Substitutions in an antibody Fv directed against an anti-sigma factor antagonist

The target was an anti-sigma factor antagonist from Micromonosporaceae, or possibly one domain of it. The site consisted mainly of helices and adjoining loops, where hydrophobic side chains lay beside exposed arginines.

Target sequence: MHEIRVSSPEAGHCVIEASGELDMTATGELSTAVRAVDRQQATWIVVDLEAVTLIDSSAVKELVDAHHAAAGQGQILIVRNPRPIVARVLRVTGVAPLLGIAPQDHTGTVYGGRPDNGNHG

Starting Fv: VH: EVQLVQSGAEVKKPGASVKVSCKASGYTFTSYNLHWVRQAPGQGLEWIGGILLMFDVAIYRRKFQGRVTMTADTSTSTVYMELSSLRSEDTAVYYCARDDETYLDYWGQGTLVTVSS VL: DVQVTQSPSSLSASVGDRVTITCRSSQSLLYADDDYGVSWYLHKPGKAPQLLIYEASNRASGVPDRFSGSGSGTDFTLTISSLQPEDFATYYCMQDFQLPYTFGQGTKVEIK

This is the structural model for those sequences.
Amino acid sequence: MHEIRVSSPEAGHCVIEASGELDMTATGELSTAVRAVDRQQATWIVVDLEAVTLIDSSAVKELVDAHHAAAGQGQILIVRNPRPIVARVLRVTGVAPLLGIAPQDHTGTVYGGRPDNGNHG
Amino acid sequence: EVQLVQSGAEVKKPGASVKVSCKASGYTFTSYNLHWVRQAPGQGLEWIGGILLMFDVAIYRRKFQGRVTMTADTSTSTVYMELSSLRSEDTAVYYCARDDETYLDYWGQGTLVTVSS
Amino acid sequence: DVQVTQSPSSLSASVGDRVTITCRSSQSLLYADDDYGVSWYLHKPGKAPQLLIYEASNRASGVPDRFSGSGSGTDFTLTISSLQPEDFATYYCMQDFQLPYTFGQGTKVEIK
């Protein structure tokens, strides 16, 4: 059981809130939401994982696919607020550095103020 | 006994391309990611990019975007890095390295690429 | 990009000396699961780099216990408690918290 909610773009970024247990039933949902975000209104896509209680390898693949979809549109997808168990899965799979996981707590609210996915010098 | 065995040294002219291979053994190839790191003479280590084998996605450092391609052949457990439009500044030893989680636990022996006119 | 800076750039030491190398990051390297995205590598000319320490403080398999890592937040230290002849090498820290992976500039440890 999971839910994906897309907030209206604001200040150059779009927030996608995920909740519940992310597994293979979420396949394609983040990628589809990313493709619908207007690049003119948001170049940053932030997936908020605070309400996510479980993530498996299929859902990690969906995050990677969503990141790739964003990059294809000139956008940067990052995640924020993973619970420790979710953060552990992201680190064990080796994808955490790709997704720009912010430091736990306070000063980490600025998620990648400088995109570095290789398109500009 | 994890091993990463790289192809041999290459000498290239400016403007050419080079393709370096990295053959993995001793573990389940698609369960780990592979990265490429180089060291130019007198310089430190520089990450070039990586391939997330579980997800079949390549990610490149910005300065190499457009000049580098990383691919894998799962039937031979081999990763390739191709660097095009070579310049003298690309002279370096190129290493492949496997990540365990996010750190680089096993490295190949290195491949010297020399770019000279 | 996350930058990491090593200190010192080089040092001279004798066998048996205690050696300390520092690595400072431009931002916290703390993951949400409470581990740190920093690792230490040993590199000798003509050889592959070798992982020594991962997650700030864990020794890699086969690494002698004279090597230890410590630190938190932005400040990390590699310590060699009693330098051996095989330890003369260049040492690098690397942050793996955020792509691109970035290395410190290296610390060359030379025999005095």

All structures and binding effects described here were computed, and none was measured. Numbering runs sequentially along each chain; binder residues are marked heavy or light, and unmarked residues belong to the target.

In the starting model, heavy Phe55 lay against target Val60, Lys61, Val64 and Val95, while light Leu99 covered Pro97 and Leu98. Heavy Glu101 and light Asp33, Asp35 and Glu55 formed salt bridges with target Arg91. Each trial modified the best design so far, termed the incumbent.

1. The heavy Asn33Ile/light Pro100Gly variant was predicted to bind far less strongly than the starting design. Heavy Asn33 had hydrogen-bonded to the Thr93 backbone, which an isoleucine side chain cannot do. Light Pro100 had no stable contact, but glycine may have loosened its loop. No reliable pose was obtained to test either explanation.

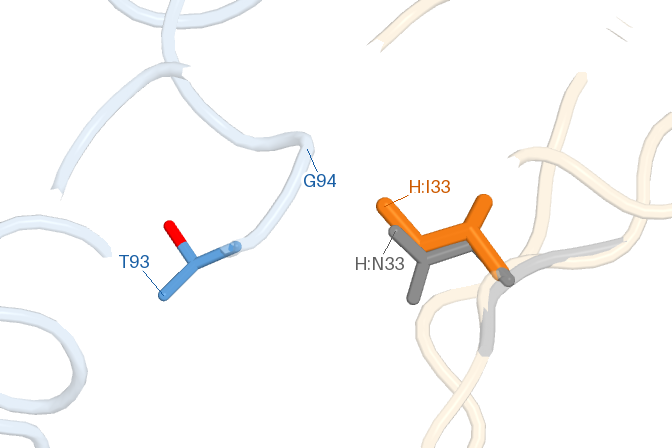
Heavy Asn33Ile is overlaid on the earlier pose near Thr93 and Gly94, with the old side chain gray, the new one orange and target residues blue. In every panel, a dashed line is a polar contact in that particular model; a bond that most other predictions lack is treated as absent in the text.

2. Modelling placed light Ala32Leu/Gln98Lys below the incumbent. The leucine rested on Pro82 and Ile101, whereas alanine had only grazed the target, and the lysine remained peripheral. The pose shifted, however, separating light Tyr31 from Ala96 and light Phe97 from Ile101, which may have outweighed the gains.

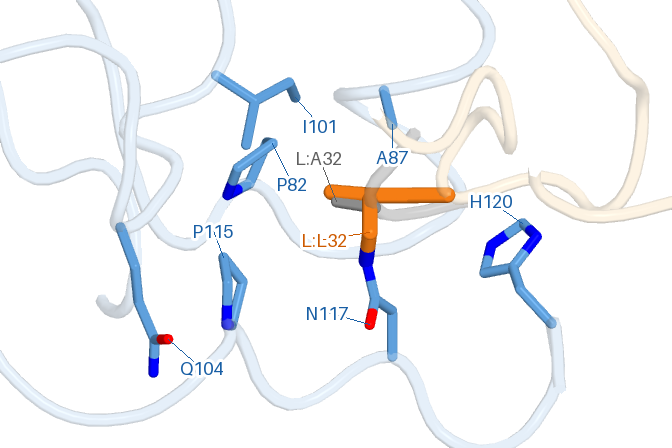
Light Ala32Leu is shown with Pro82, Ala87 and Ile101.

3. Heavy Ala58Glu/Thr102Glu with light Ala32Ser/Phe97Met was assessed as a much worse predicted binder. The methionine retained little of the aromatic ring's packing on Ile101 and Ala102. Heavy Glu102 still met Arg91, but heavy Glu101 lost its salt bridge there, perhaps because the adjacent acids competed. The other new residues made no stable contact.

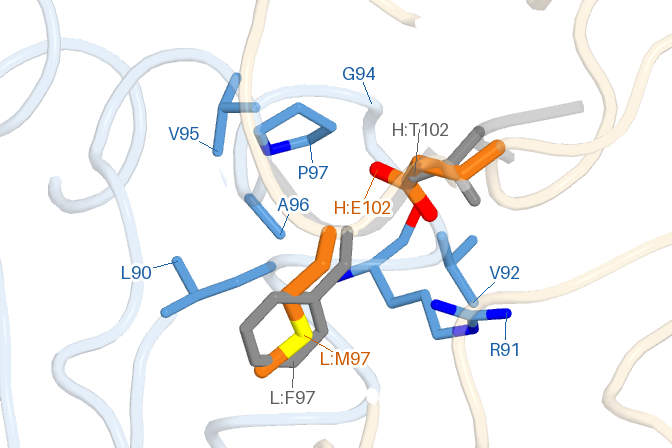
Heavy Thr102Glu and light Phe97Met are shown with Arg91, Gly94 and Pro97.

4. Light Ala32Phe/Gln98Arg yielded a tighter predicted binder, which became the incumbent. The phenylalanine covered Pro82, Ala87 and Ile101, a nonpolar patch suited to a broad ring, and the arginine hydrogen-bonded to the Ala102 backbone. In the shifted pose, heavy Trp47 and heavy Ile51 reached Thr109 and Pro115, respectively, in the target's C-terminal tail. Neither substitution could be credited alone.

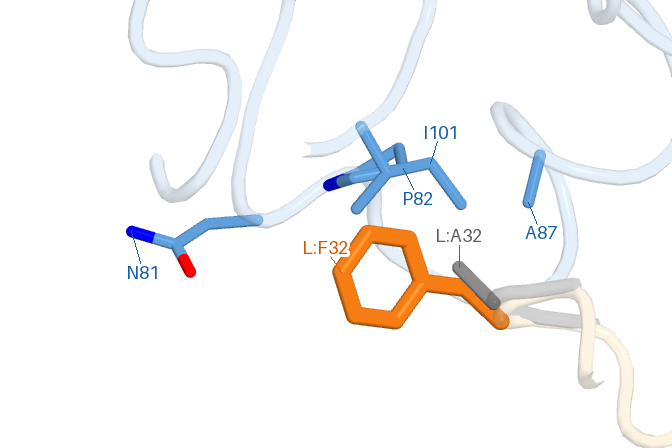
Light Ala32Phe is shown in the new pose with Pro82, Ala87 and Ile101.

5. The variant combining heavy Asp56Gly with light Phe32Met/Asp33Glu/Arg98Lys was expected to bind far less strongly. The replaced residues had engaged Arg114, the Pro82 patch, Arg91 and Ala102, respectively. Disturbing them together may have been too much, although the model was too uncertain to show new contacts.

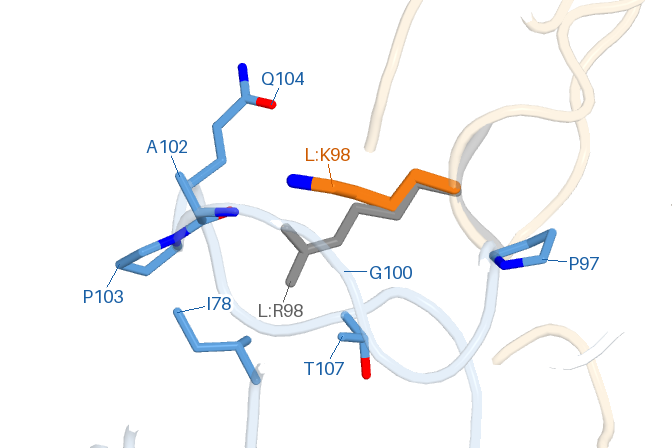
Light Arg98Lys is overlaid on the earlier pose near Pro97, Ala102 and Gln104.

6. Prediction put heavy Ala58Lys/light Tyr101Phe far below the incumbent. The light-chain ring stayed on Pro97 without its hydroxyl. Heavy Ala58, however, had shared a backbone hydrogen bond with Gly112, and lysine made no lasting contact. Heavy-chain packing on Thr109 and Pro115 was also lost, suggesting that the tail could not settle beside a long side chain.

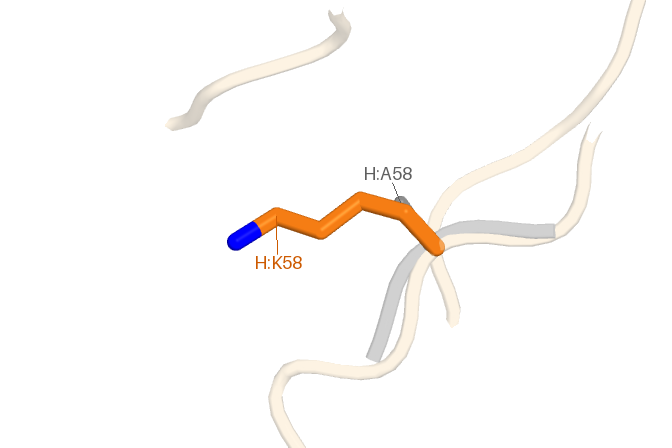
Heavy Ala58Lys is shown in the new pose, with no target residue near enough to draw.

7. Heavy Asp56Gln/light Tyr101Gly emerged from the calculation as probably a far worse binder. Glutamine removed a negative charge beside Arg114, and glycine removed the ring that had rested on Pro97. Either loss could have mattered, but the variant could not be placed dependably on the target.

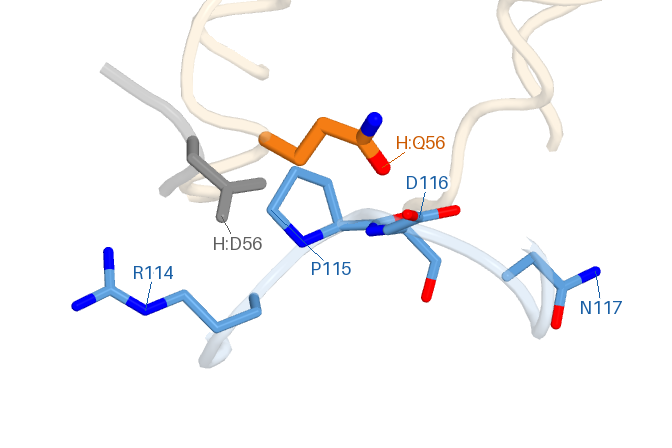
Heavy Asp56Gln is overlaid on the earlier pose near Arg114 and Pro115.

8. Heavy Asp56Gly with light Tyr31Leu/Phe32Ser/Phe97Met gave a much looser modelled binder. The Fv adopted a different pose, with light Leu31 on Arg39 and light Met97 bonded through its backbone to Gly74. Stripping the aromatic rings from the surface around Pro82, Arg91 and Ile101 plausibly undermined the original site, as might the loss of the Arg114 contact.

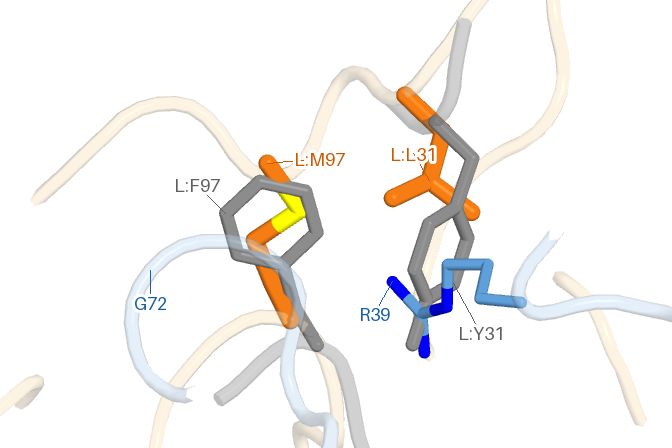
Light Tyr31Leu/Phe97Met is shown in the new pose with Arg39 and Gly72.

9. The variant carrying heavy Glu101Gln and light Tyr31Trp/Asp96Met/Arg98Phe was predicted to bind much less strongly. The neutral glutamine kept contact with Val92 but gave up the salt bridges to Arg88 and Arg91. Light Trp31 lay toward Ala87 and Ile101 instead of on Arg91, and light Phe98 touched Pro103 without replacing the hydrogen bond to Ala102. Poorer charge pairing probably contributed.

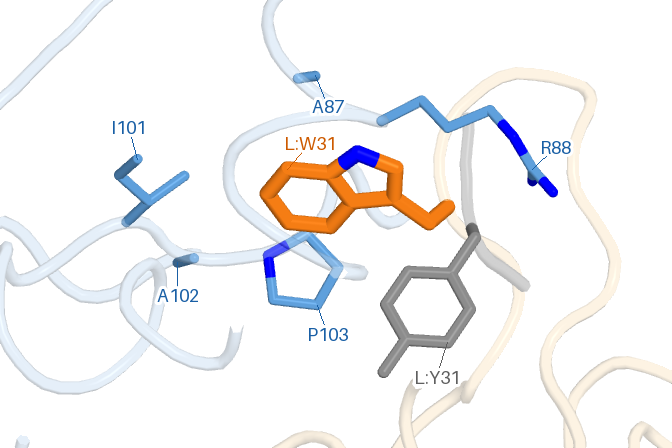
Light Tyr31Trp is shown in the new pose with Ala87, Ile101 and Pro103.

10. Computation ranked heavy Ala58Val/light Asp33Glu below the incumbent. With valine, as with lysine earlier, the backbone bond to Gly112 disappeared, consistent with a preference for a small residue there. The longer light-chain acid kept its charge but no longer bridged to Arg91 in the shifted pose.

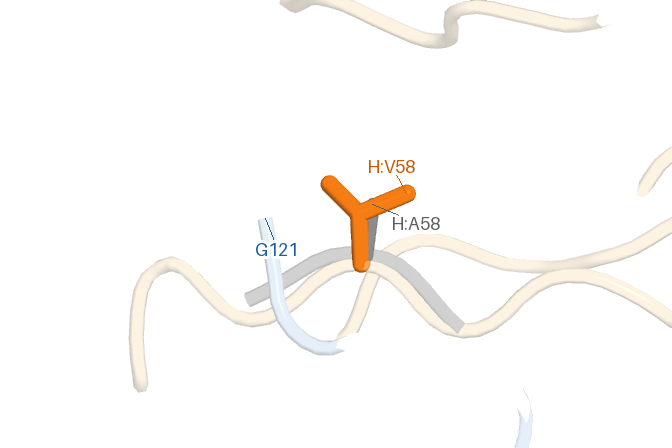
Heavy Ala58Val is shown in the new pose with Gly121.

11. Heavy Asp56Arg with light Phe32Tyr/Asp33Asn/Phe97Val was, by prediction, a far worse binder. It placed a positive charge near Arg114, neutralised a partner of Arg91 and altered both phenylalanines on Ile101. Charge mismatch was a plausible cause, though no trustworthy structure was available.

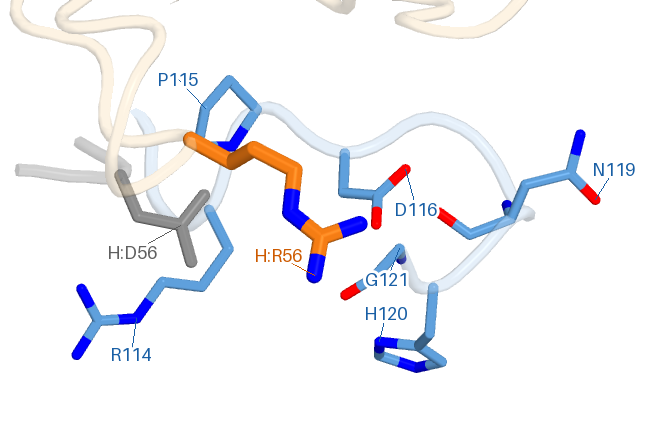
Heavy Asp56Arg is overlaid on the earlier pose near Arg114, Pro115 and Asp116.

12. Heavy Ile51Pro/Met54Gly with light Phe97Tyr/Arg98Thr produced a much looser predicted binder. The original residues had contacted Pro115, Thr93, Ile101 and Ala102, respectively. Proline and glycine may have distorted heavy CDR2, and threonine lacks arginine's reach, but the new pose remained unresolved.

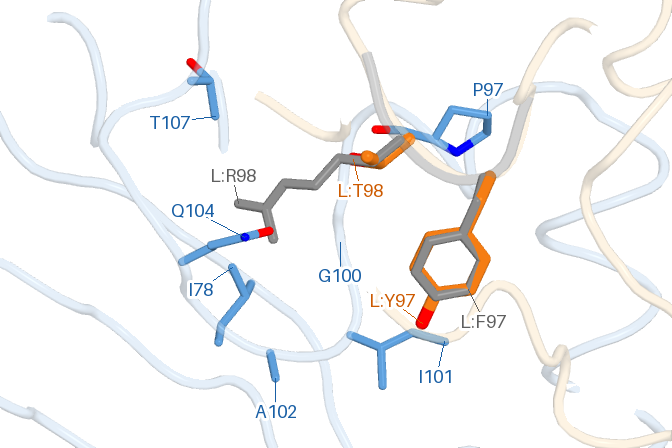
Light Phe97Tyr/Arg98Thr is overlaid on the earlier pose near Pro97, Ile101 and Ala102.

13. The heavy Phe55Asp/Glu101Met and light Glu55Tyr/Arg98Leu variant was computed to bind far less strongly. It put a charge in place of the ring on the Val60 and Val64 patch and removed two acidic partners of Arg91. The Fv moved elsewhere, with heavy Asp55 pairing with Arg80 and light Tyr55 with Arg39; these contacts apparently compensated poorly.

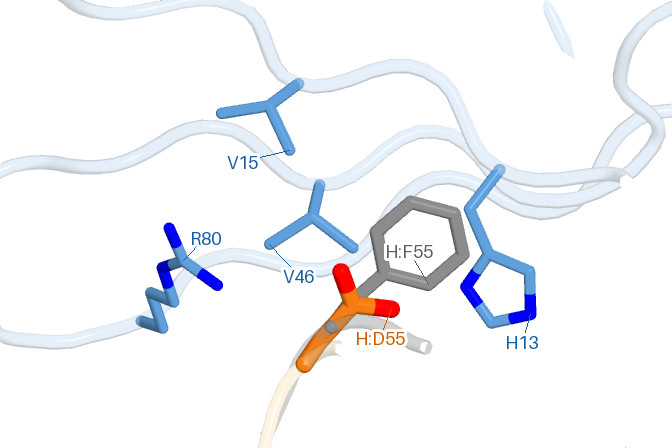
Heavy Phe55Asp is shown in the new pose with His13, Val46 and Arg80.

14. Modelling placed heavy Asp105Ala with light Gly37Met/Phe97Leu/Arg98Lys above the incumbent, and all four substitutions were carried forward. Light Met37 lay against Arg91, adding packing that glycine had not provided, and light Leu97 preserved the Ile101 contact. Light Tyr31 gained a hydrogen bond to the Ala87 backbone, while light Lys98 lost the one to Ala102, which thus appeared dispensable here. Heavy position 105 made no stable contact before or after, and individual contributions could not be separated.

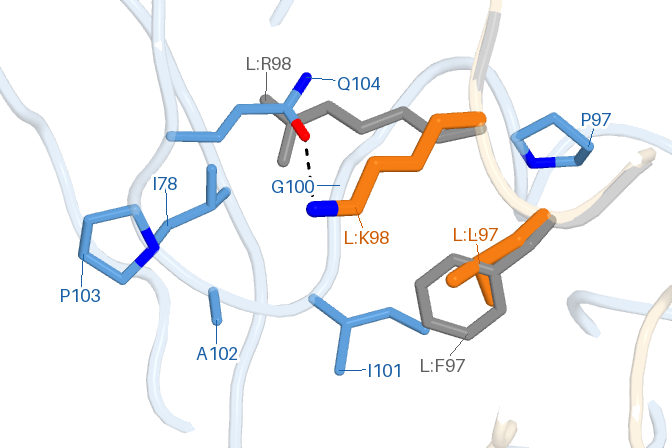
Light Phe97Leu/Arg98Lys is shown with Pro97, Ile101 and Ala102.

15. Heavy Asp56Gly/light Met37Leu registered as a worse predicted binder. Leucine still rested on Arg91, whereas glycine forfeited the salt bridge that heavy Asp56 now made with Arg114. The lost charge pair was the likelier cause, although it was not tested alone.

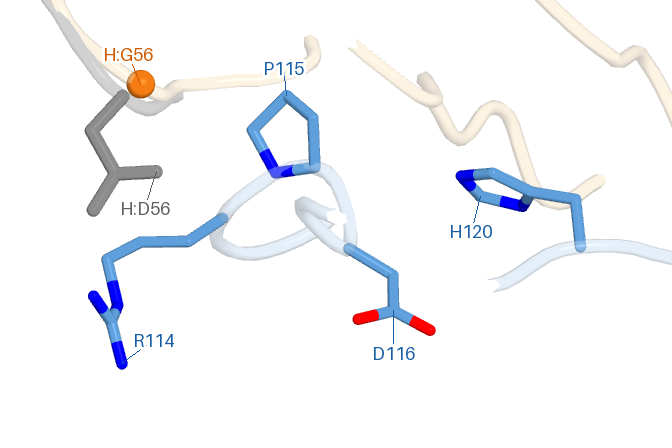
Heavy Asp56Gly is shown with Arg114 and Pro115.

16. Heavy Ile51Tyr/Asp56Tyr with light Met37Gln/Glu55Gln yielded a far looser binder in the model. Neither tyrosine retained the earlier contacts with Pro115 or Arg114, and the backbone bond to Gly112 was lost. Both glutamines merely brushed Arg91, suggesting that the hold on the tail and on this arginine had loosened together.

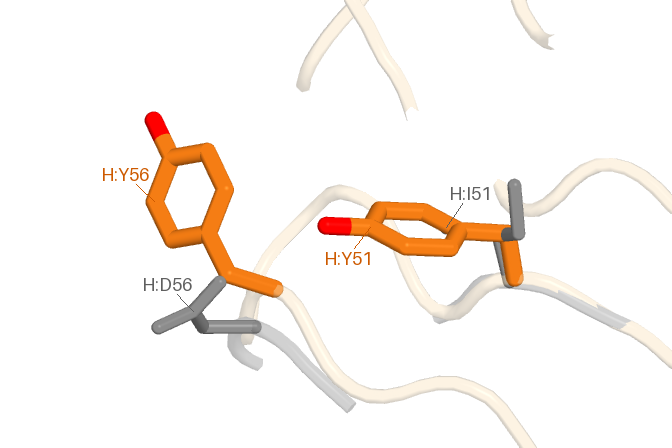
Heavy Ile51Tyr/Asp56Tyr is shown in the new pose, with no target residue near enough to draw.

17. The light Tyr31Met/Met37Trp variant was predicted to bind far less strongly. Light Met31 kept only the Ile101 contact, losing tyrosine's hydrogen bond to Ala87 and its packing on Arg91 and Ala96. The tryptophan spread over Arg91, Ala96 and Pro97, but its bulk may have driven the accompanying shift, which cost heavy-chain contacts with Thr93, Thr109 and Pro115.

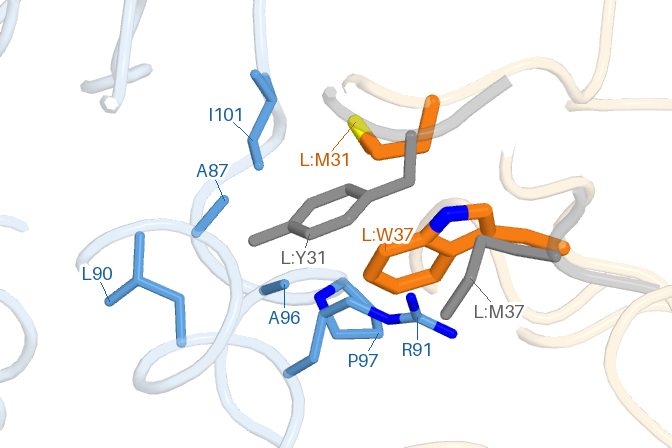
Light Tyr31Met/Met37Trp is shown with Ala87, Arg91, Ala96 and Ile101.

The best design was that of trial 14, predicted to bind far better than the start. It carried heavy Asp105Ala and light Ala32Phe/Gly37Met/Phe97Leu/Gln98Lys, and its interface was modelled with confidence.

Final Fv: VH: EVQLVQSGAEVKKPGASVKVSCKASGYTFTSYNLHWVRQAPGQGLEWIGGILLMFDVAIYRRKFQGRVTMTADTSTSTVYMELSSLRSEDTAVYYCARDDETYLAYWGQGTLVTVSS VL: DVQVTQSPSSLSASVGDRVTITCRSSQSLLYFDDDYMVSWYLHKPGKAPQLLIYEASNRASGVPDRFSGSGSGTDFTLTISSLQPEDFATYYCMQDLKLPYTFGQGTKVEIK

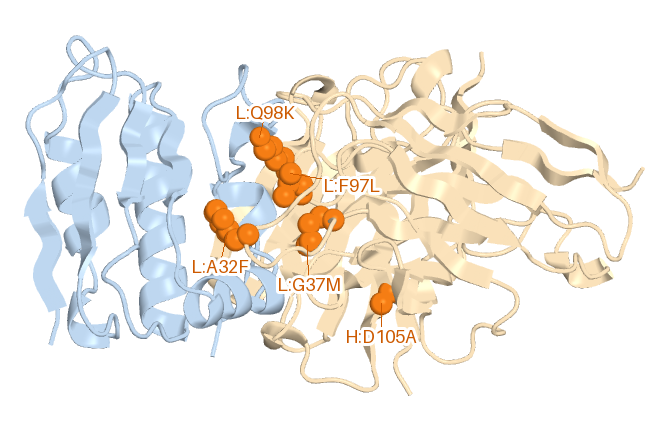
The final complex is shown with the target pale blue, the binder pale orange and side chains differing from the start as orange spheres.

Overall, the predictions favored surrounding Arg91 with acids at heavy 101, light 35 and light 55, together with packing from light Tyr31 and light Met37. They favored hydrophobic cover from heavy Phe55 around Val64, light Phe32 and light Leu97 on Ile101, and light Leu99 and light Tyr101 on Pro97, with heavy Asn33 bonding to the Thr93 backbone. The target's tail was best accommodated by heavy Ile51, an acid at heavy 56 and a small residue at heavy 58, supported by backbone hydrogen bonds from the heavy framework. Although substitutions were always tested in combination, the predictions argued against neutralising the arginines' acidic partners, removing several aromatic contacts at once, or adding bulk where the tail lay along the heavy chain.